# Designing a nanobody against a pyridoxamine 5'-phosphate oxidase-like protein

The target is a pyridoxamine 5'-phosphate oxidase-like domain-containing protein from the Terrabacteria group, and the sequence used may be one domain of it.

Target sequence: MNMRDEFERIMREQREIALATTTDGLPHVRIVNFYYASEERRVYFATFKDNEKVVELAANPNIAFTTVPHNDTNEHVRASGRAVKSAHTVYDLAALFAAKIPRYQETIDAVGDDLILYKITLHIAVVTVDMEHIECIRL

The starting binder is a nanobody, numbered here sequentially along its chain: EVQLVESGGGLVQAGGSLRLSCAASGSVTDIDTMGWYRQAPGKQRVVVASIYDDGIISYSNSVKGRFTISRDNAKNTVYLQMNSLKPEDTAVYYCWLETLRGDSYWGQGTQVTVSS

Every structure and every binding result described below was computed by a model; nothing was measured in a laboratory.

## CDR3 and the loop around Ala87

The first candidate carried Y59T + E98Y, and it scored far below the starting design, which remained the parent. In the parent, the binder's Glu98 sat in CDR3 against the target's Ser86 and Ala87, hydrogen-bonded to the backbone of Ala87 and formed a salt bridge with the target's Lys119. Tyr59, in CDR2, only grazed the target's Glu39. With both changes the model no longer gave a trustworthy placement. Tyr98 is aromatic but uncharged, so losing the salt bridge probably hurt, though Y59T changed at the same time.

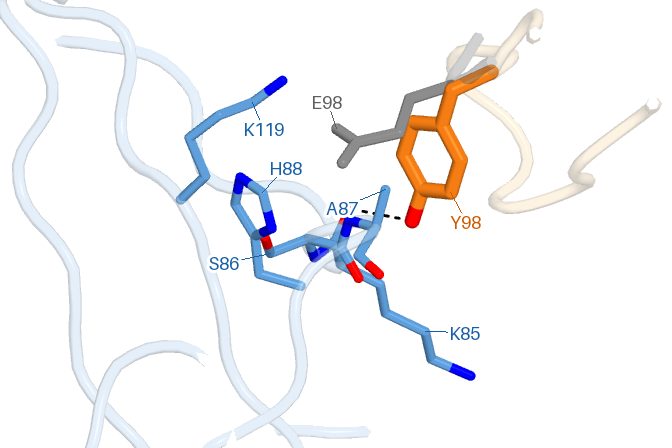
E98Y in close-up, with the old side chain in gray, the new one in orange and the target's Lys85, Ser86, Ala87, His88 and Lys119 in blue. The close-ups each come from a single predicted structure, whose polar contacts are dashed; the text counts only contacts that most of the models share.

The next candidate combined E98D + L100I, also in CDR3. It scored above the parent and replaced it. Asp98 is one carbon shorter than Glu98 but has the same negative charge, and it kept both the salt bridge with Lys119 and the hydrogen bond to the backbone of Ala87. At position 100, the backbone hydrogen bond from Leu100 to the target's Arg82 gave way to light contact between Ile100 and Arg82 and Val84. The pair was tested together, so the gain cannot be assigned to either substitution.

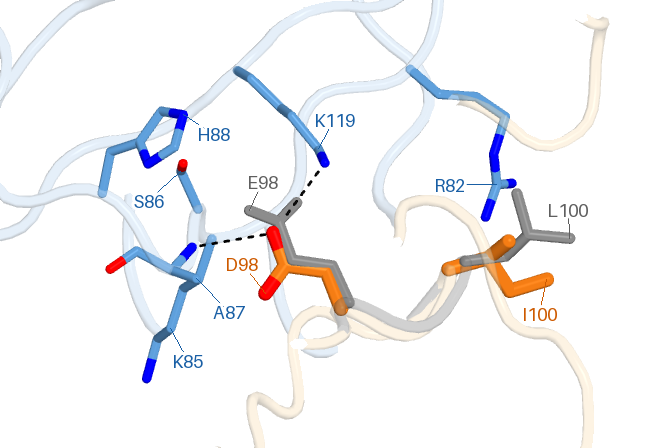
E98D and L100I beside the target's Arg82, Lys85, Ser86, Ala87, His88 and Lys119.

R101K was then tried alone. This candidate scored above the parent and became the new one. Arg101 had only brushed the target's Val84, and Lys101, equally positive, made no steady contact at all. The visible changes were elsewhere: the binder's Asp32 gained a salt bridge with Arg82 and contact with Val84, while Tyr52 now touched Lys119. The gain belongs to R101K, but the contacts do not show how it arose.

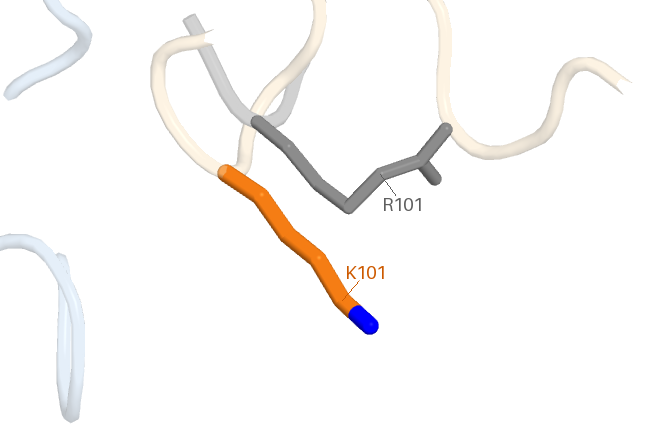
R101K in CDR3, where no target residue lies close enough to be drawn.

## CDR1 and CDR2 over the charged strands

D32S + Y52T + K101E touched all three binding loops. The candidate scored far below the parent, which was kept. Asp32, in CDR1, had formed salt bridges with the target's Arg82 and Lys119. Tyr52, in CDR2, had hydrogen-bonded to Glu40 and Tyr44 and lain against Glu40, Arg42 and Lys119. The new placement was too uncertain to read. Serine has no charge to pair with Arg82 or Lys119, and threonine has no aromatic ring, so both losses plausibly mattered; the trial cannot separate them from K101E.

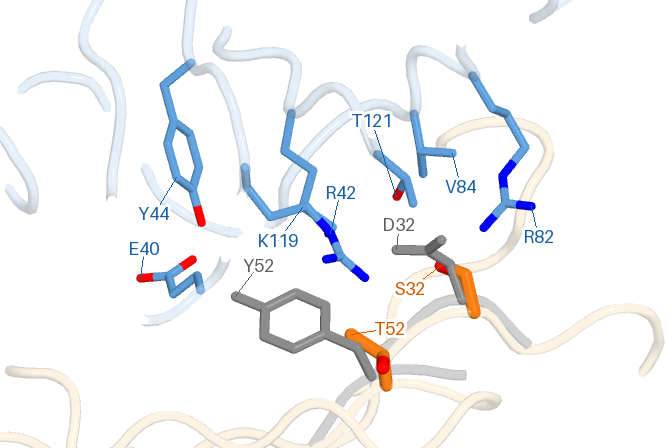
D32S and Y52T laid onto the parent's pose, near the target's Glu40, Arg42, Tyr44, Arg82, Val84, Lys119 and Thr121.

D32K + Y52R put positive charges at the same two loop positions. It too scored far below the parent, which stayed in place. Again the model found no reliable arrangement. The likely reason is charge: the parent's Asp32 faced Arg82 and Lys119, and its Tyr52 lay against Arg42 and Lys119, so the new lysine and arginine would have met a surface that was already positive.

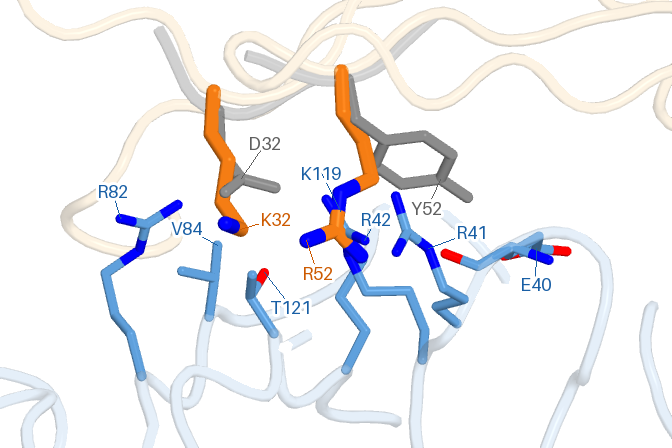
D32K and Y52R laid onto the parent's pose, near the target's Glu40, Arg41, Arg42, Arg82, Val84, Lys119 and Thr121.

S58T, a single substitution in CDR2, scored below the parent and was not carried forward. Ser58 had rested against the target's Glu40; Thr58 touched both Glu39 and Glu40. The contacts therefore do not explain the drop. Threonine's extra methyl group may have been unwelcome here, but that is only a guess.

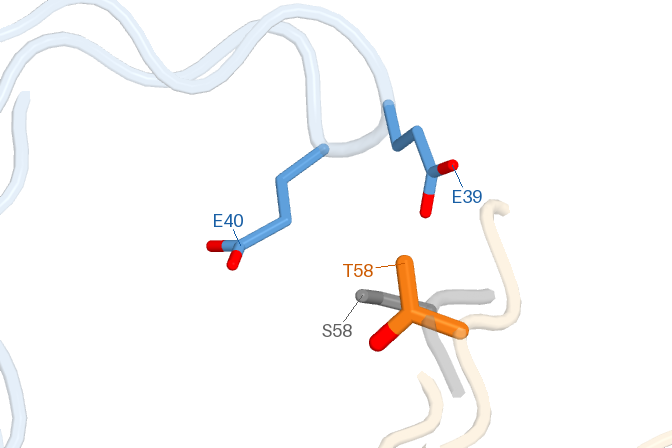
S58T next to the target's Glu39 and Glu40.

## The far end of CDR3

D103N + S104A changed two neighbors late in CDR3. The candidate scored far below the parent, which was retained. Asp103 had no steady contact before the change, and Asn103 had none after it. Position 104 touched the target's Ala87 as either serine or alanine. Farther away, Asp32 exchanged its salt bridge with Arg82 for one with Arg42 and lost Val84, and Tyr52 lost Lys119. These shifts accompany the lower score, but nothing at the two edited positions accounts for them.

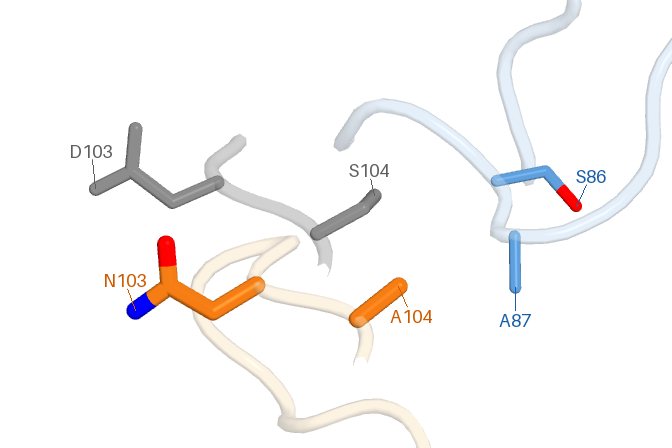
D103N and S104A near the target's Ser86 and Ala87.

T33S + I57T + S104T spread three small changes over the three loops. This candidate scored above the parent and took its place. Ser33 kept the hydrogen bond to Lys119, Thr57 still only skimmed Glu39, and Thr104 still lay against Ala87. The gains came from the framework, where the binder's Tyr37 added a hydrogen bond to the target's Asp92 and Val47 also came into contact with that residue. Which substitution helped is unknown.

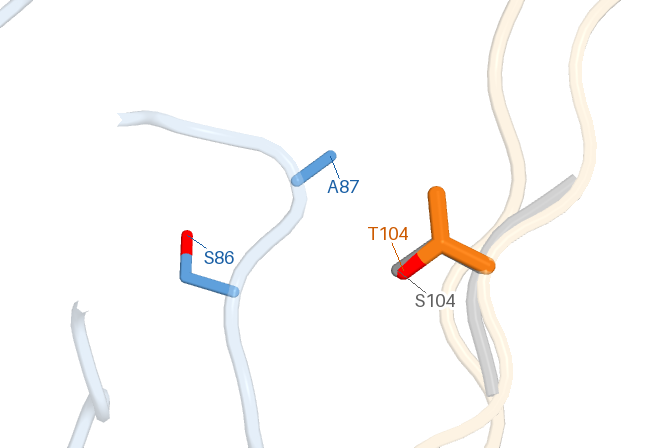
S104T near the target's Ser86 and Ala87.

## CDR2 along the Glu39 to Arg42 edge

D54L + G102I paired a CDR2 change with one in CDR3. It scored far below the parent, which did not change. Asp54 had held a salt bridge with the target's Arg42, and Gly102 had come only lightly near Lys85. No dependable pose emerged for the variant. Leucine cannot replace a salt bridge, which is a probable part of the cost, although the much bulkier Ile102 may have contributed.

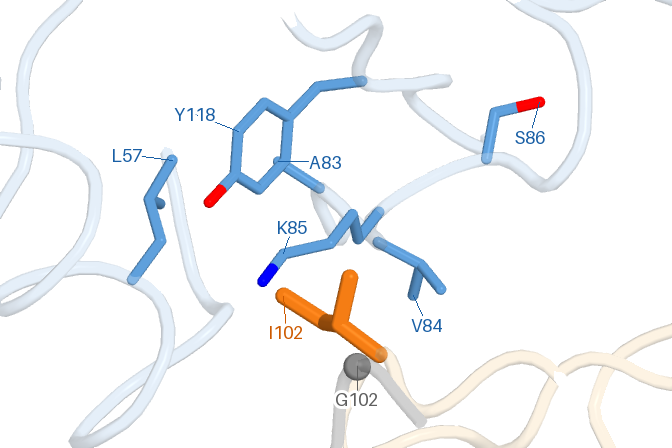
G102I laid onto the parent's pose, near the target's Leu57, Ala83, Val84, Lys85, Ser86 and Tyr118.

Y52R + S58I + I100L scored far below the parent, so the parent stood. Here the model did offer a pose to inspect. Arg52 hydrogen-bonded to the backbone of Glu40 but sat close to Arg42, a like charge. Ile58 kept Ser58's contacts with Glu39 and Glu40, while Leu100 met Arg82 and Val84 only lightly. Asp32 swapped Arg82 for Arg42, and Ser33 lost its hydrogen bond to Lys119. Repulsion between the two arginines is a reasonable suspect, but three substitutions were in play.

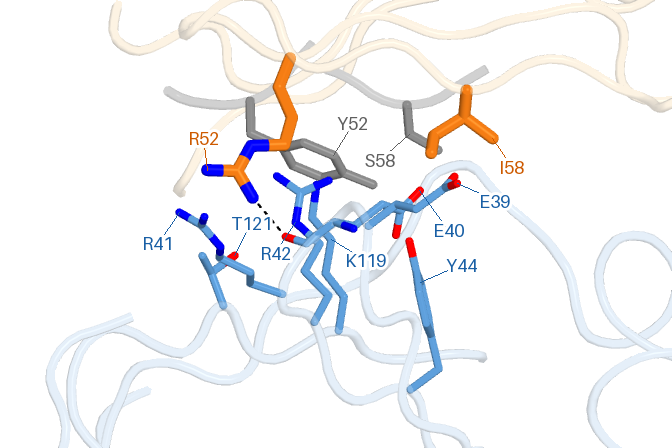
Y52R and S58I near the target's Glu39, Glu40, Arg41, Arg42, Tyr44, Lys119 and Thr121.

S50T + S58H + D98E came next, and the candidate scored far below the unchanged parent. Ser50 had barely reached the target's His88, Ser58 had lain against Glu39 and Glu40, and Asp98 had bridged to Lys119 while bonding to the backbone of Ala87. The variant's pose could not be trusted. Glutamate keeps the negative charge at 98, so charge alone cannot explain the result; its extra length, or either CDR2 change, could be involved.

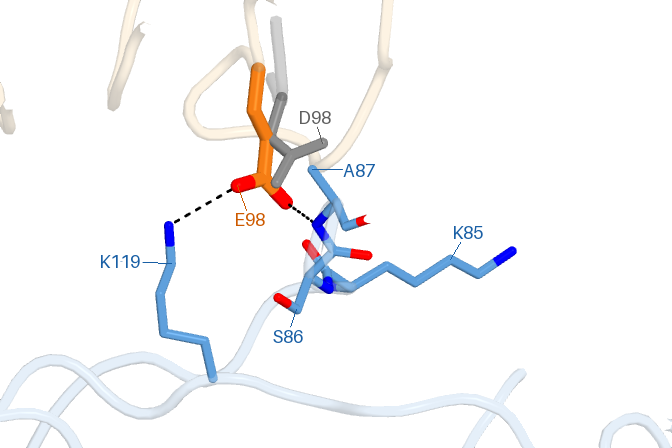
D98E near the target's Lys85, Ser86, Ala87 and Lys119.

Y52R was also tested by itself. It scored far below the parent, which was kept. The hydrogen bonds from Tyr52 to Glu40 and Tyr44, and its contacts with Glu40, Arg42 and Lys119, had no confidently modeled replacement. This isolates the substitution: Y52R was damaging without any partner. Swapping a neutral aromatic ring for a positive charge beside Arg42 and Lys119 is the likeliest reason.

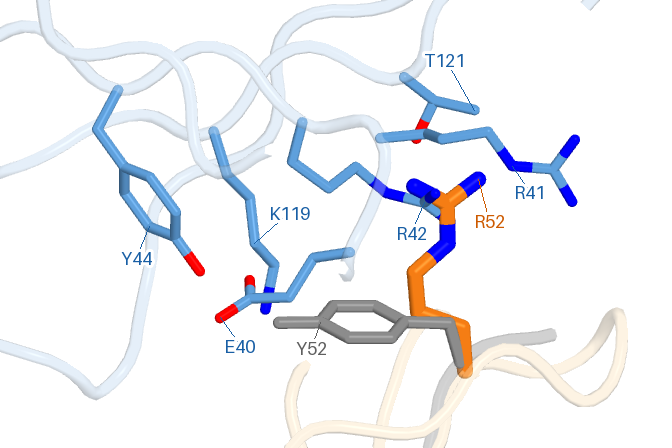
Y52R laid onto the parent's pose, near the target's Glu40, Arg41, Arg42, Tyr44, Lys119 and Thr121.

I56T + S58G altered two nearby CDR2 residues. The candidate scored far below the parent, which remained. Ile56 had lain against the target's Glu40 and Arg41, and Ser58 against Glu39 and Glu40. The model could not place the variant with confidence. Threonine is smaller and more polar than isoleucine, and glycine has no side chain to offer, so lost contact is a plausible cause that the pair leaves undivided.

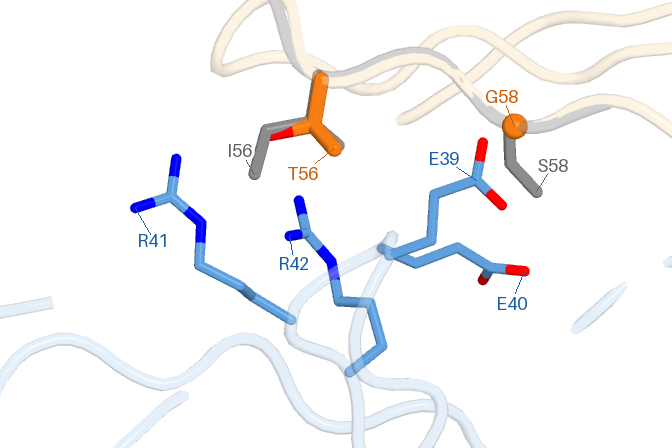
I56T and S58G laid onto the parent's pose, near the target's Glu39, Glu40, Arg41 and Arg42.

## The three loops around Lys119 and Ala87

D32W + Y59K + W96M changed one residue in each loop. It scored far below the parent, and the parent was kept. Asp32 had paired with Arg82 and Lys119, Tyr59 had just touched Glu39, and Trp96 had covered Ala87 and His88. The variant had no credible pose. Trp32 is large but cannot form Asp32's salt bridges, and Met96 lacks an aromatic ring; either could have mattered.

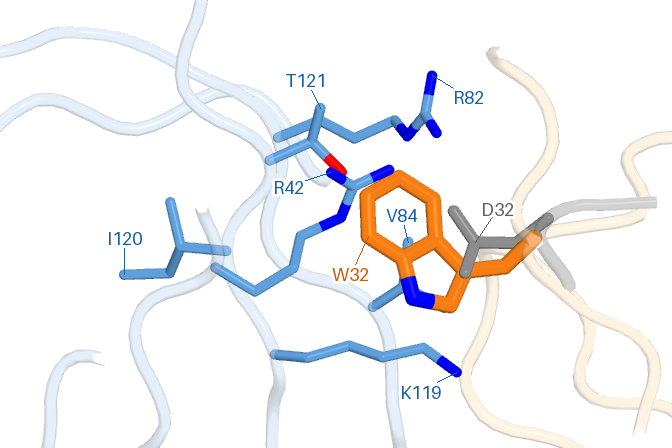
D32W laid onto the parent's pose, near the target's Arg42, Arg82, Val84, Lys119, Ile120 and Thr121.

S33K + Y52K + D53G scored far below the parent, which held its position. Ser33 had hydrogen-bonded to Lys119, Tyr52 had made its usual contacts, and Asp53 had formed a salt bridge with Arg82. The resulting placement was unreliable. The set added two positive charges and removed a negative one against a largely basic patch, so repulsion is the natural inference.

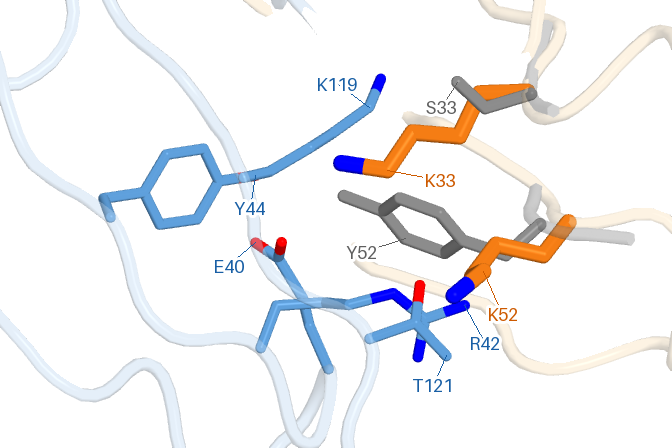
S33K and Y52K laid onto the parent's pose, near the target's Glu40, Arg42, Tyr44, Lys119 and Thr121.

D98E + I100E returned to CDR3. This candidate scored far below the parent, which was retained. Asp98 had its established contacts with Ser86, Ala87 and Lys119, and Ile100 had rested against Arg82. No firm pose came out of the model. A negative charge near Arg82 might be expected to help, so simple charge pairing does not explain the result.

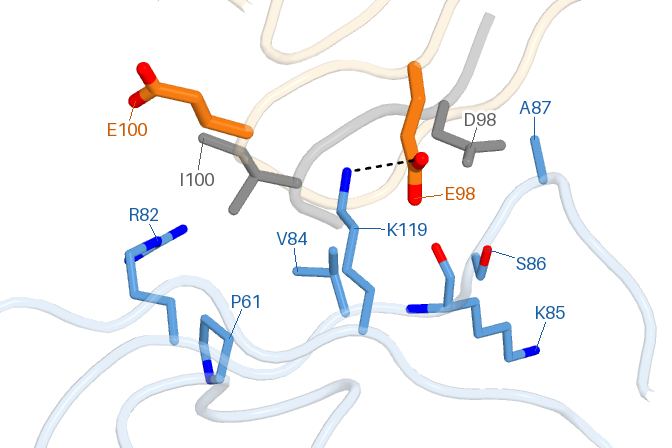
D98E and I100E near the target's Pro61, Arg82, Val84, Lys85, Ser86, Ala87 and Lys119.

## The final interface

The best design was therefore the parent set by T33S + I57T + S104T, which also carried E98D, L100I and R101K. It scored far above the starting design, with a confidently predicted interface.

Final design: EVQLVESGGGLVQAGGSLRLSCAASGSVTDIDSMGWYRQAPGKQRVVVASIYDDGITSYSNSVKGRFTISRDNAKNTVYLQMNSLKPEDTAVYYCWLDTIKGDTYWGQGTQVTVSS

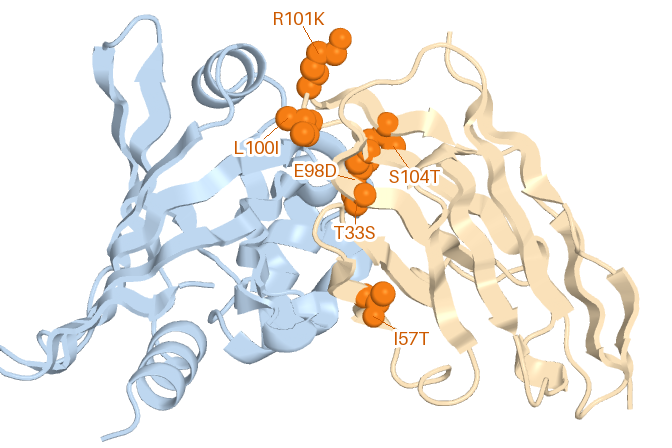
The whole final complex, with the target in pale blue, the binder in pale orange and the side chains that differ from the start as orange spheres.

## What this target wants from a binder

The predictions favor acidic side chains facing the target's basic patch of Arg42, Arg82 and Lys119. In the final design Asp32, Asp53, Asp54 and Asp98 filled that role. Every set that replaced one of the first three with a residue lacking negative charge scored far lower, though always alongside other changes. At 98, aspartate looks preferable to glutamate or tyrosine, but no trial tested that position alone.

Position 52 gives the clearest lesson. Tyrosine is favored, arginine was harmful by itself, and lysine and threonine appeared only in sets that scored far lower. Extra positive charge in this area is best avoided.

Around Glu39, Glu40 and Arg41, the predictions favor Ile56 and a small Ser58. Threonine at 58 was worse alone; isoleucine, histidine and glycine there fared badly in combination. Near Ala87 and His88, Trp96 is worth keeping, though its replacement was never isolated. Ile100 and Thr104 came in with winning sets, so their own shares are uncertain, while Lys101 was favored over arginine on its own.

Framework residues Tyr37, Arg45, Val47, Lys64 and Trp106 also line the modeled interface. None was varied, so keeping them is a cautious choice, not a tested rule.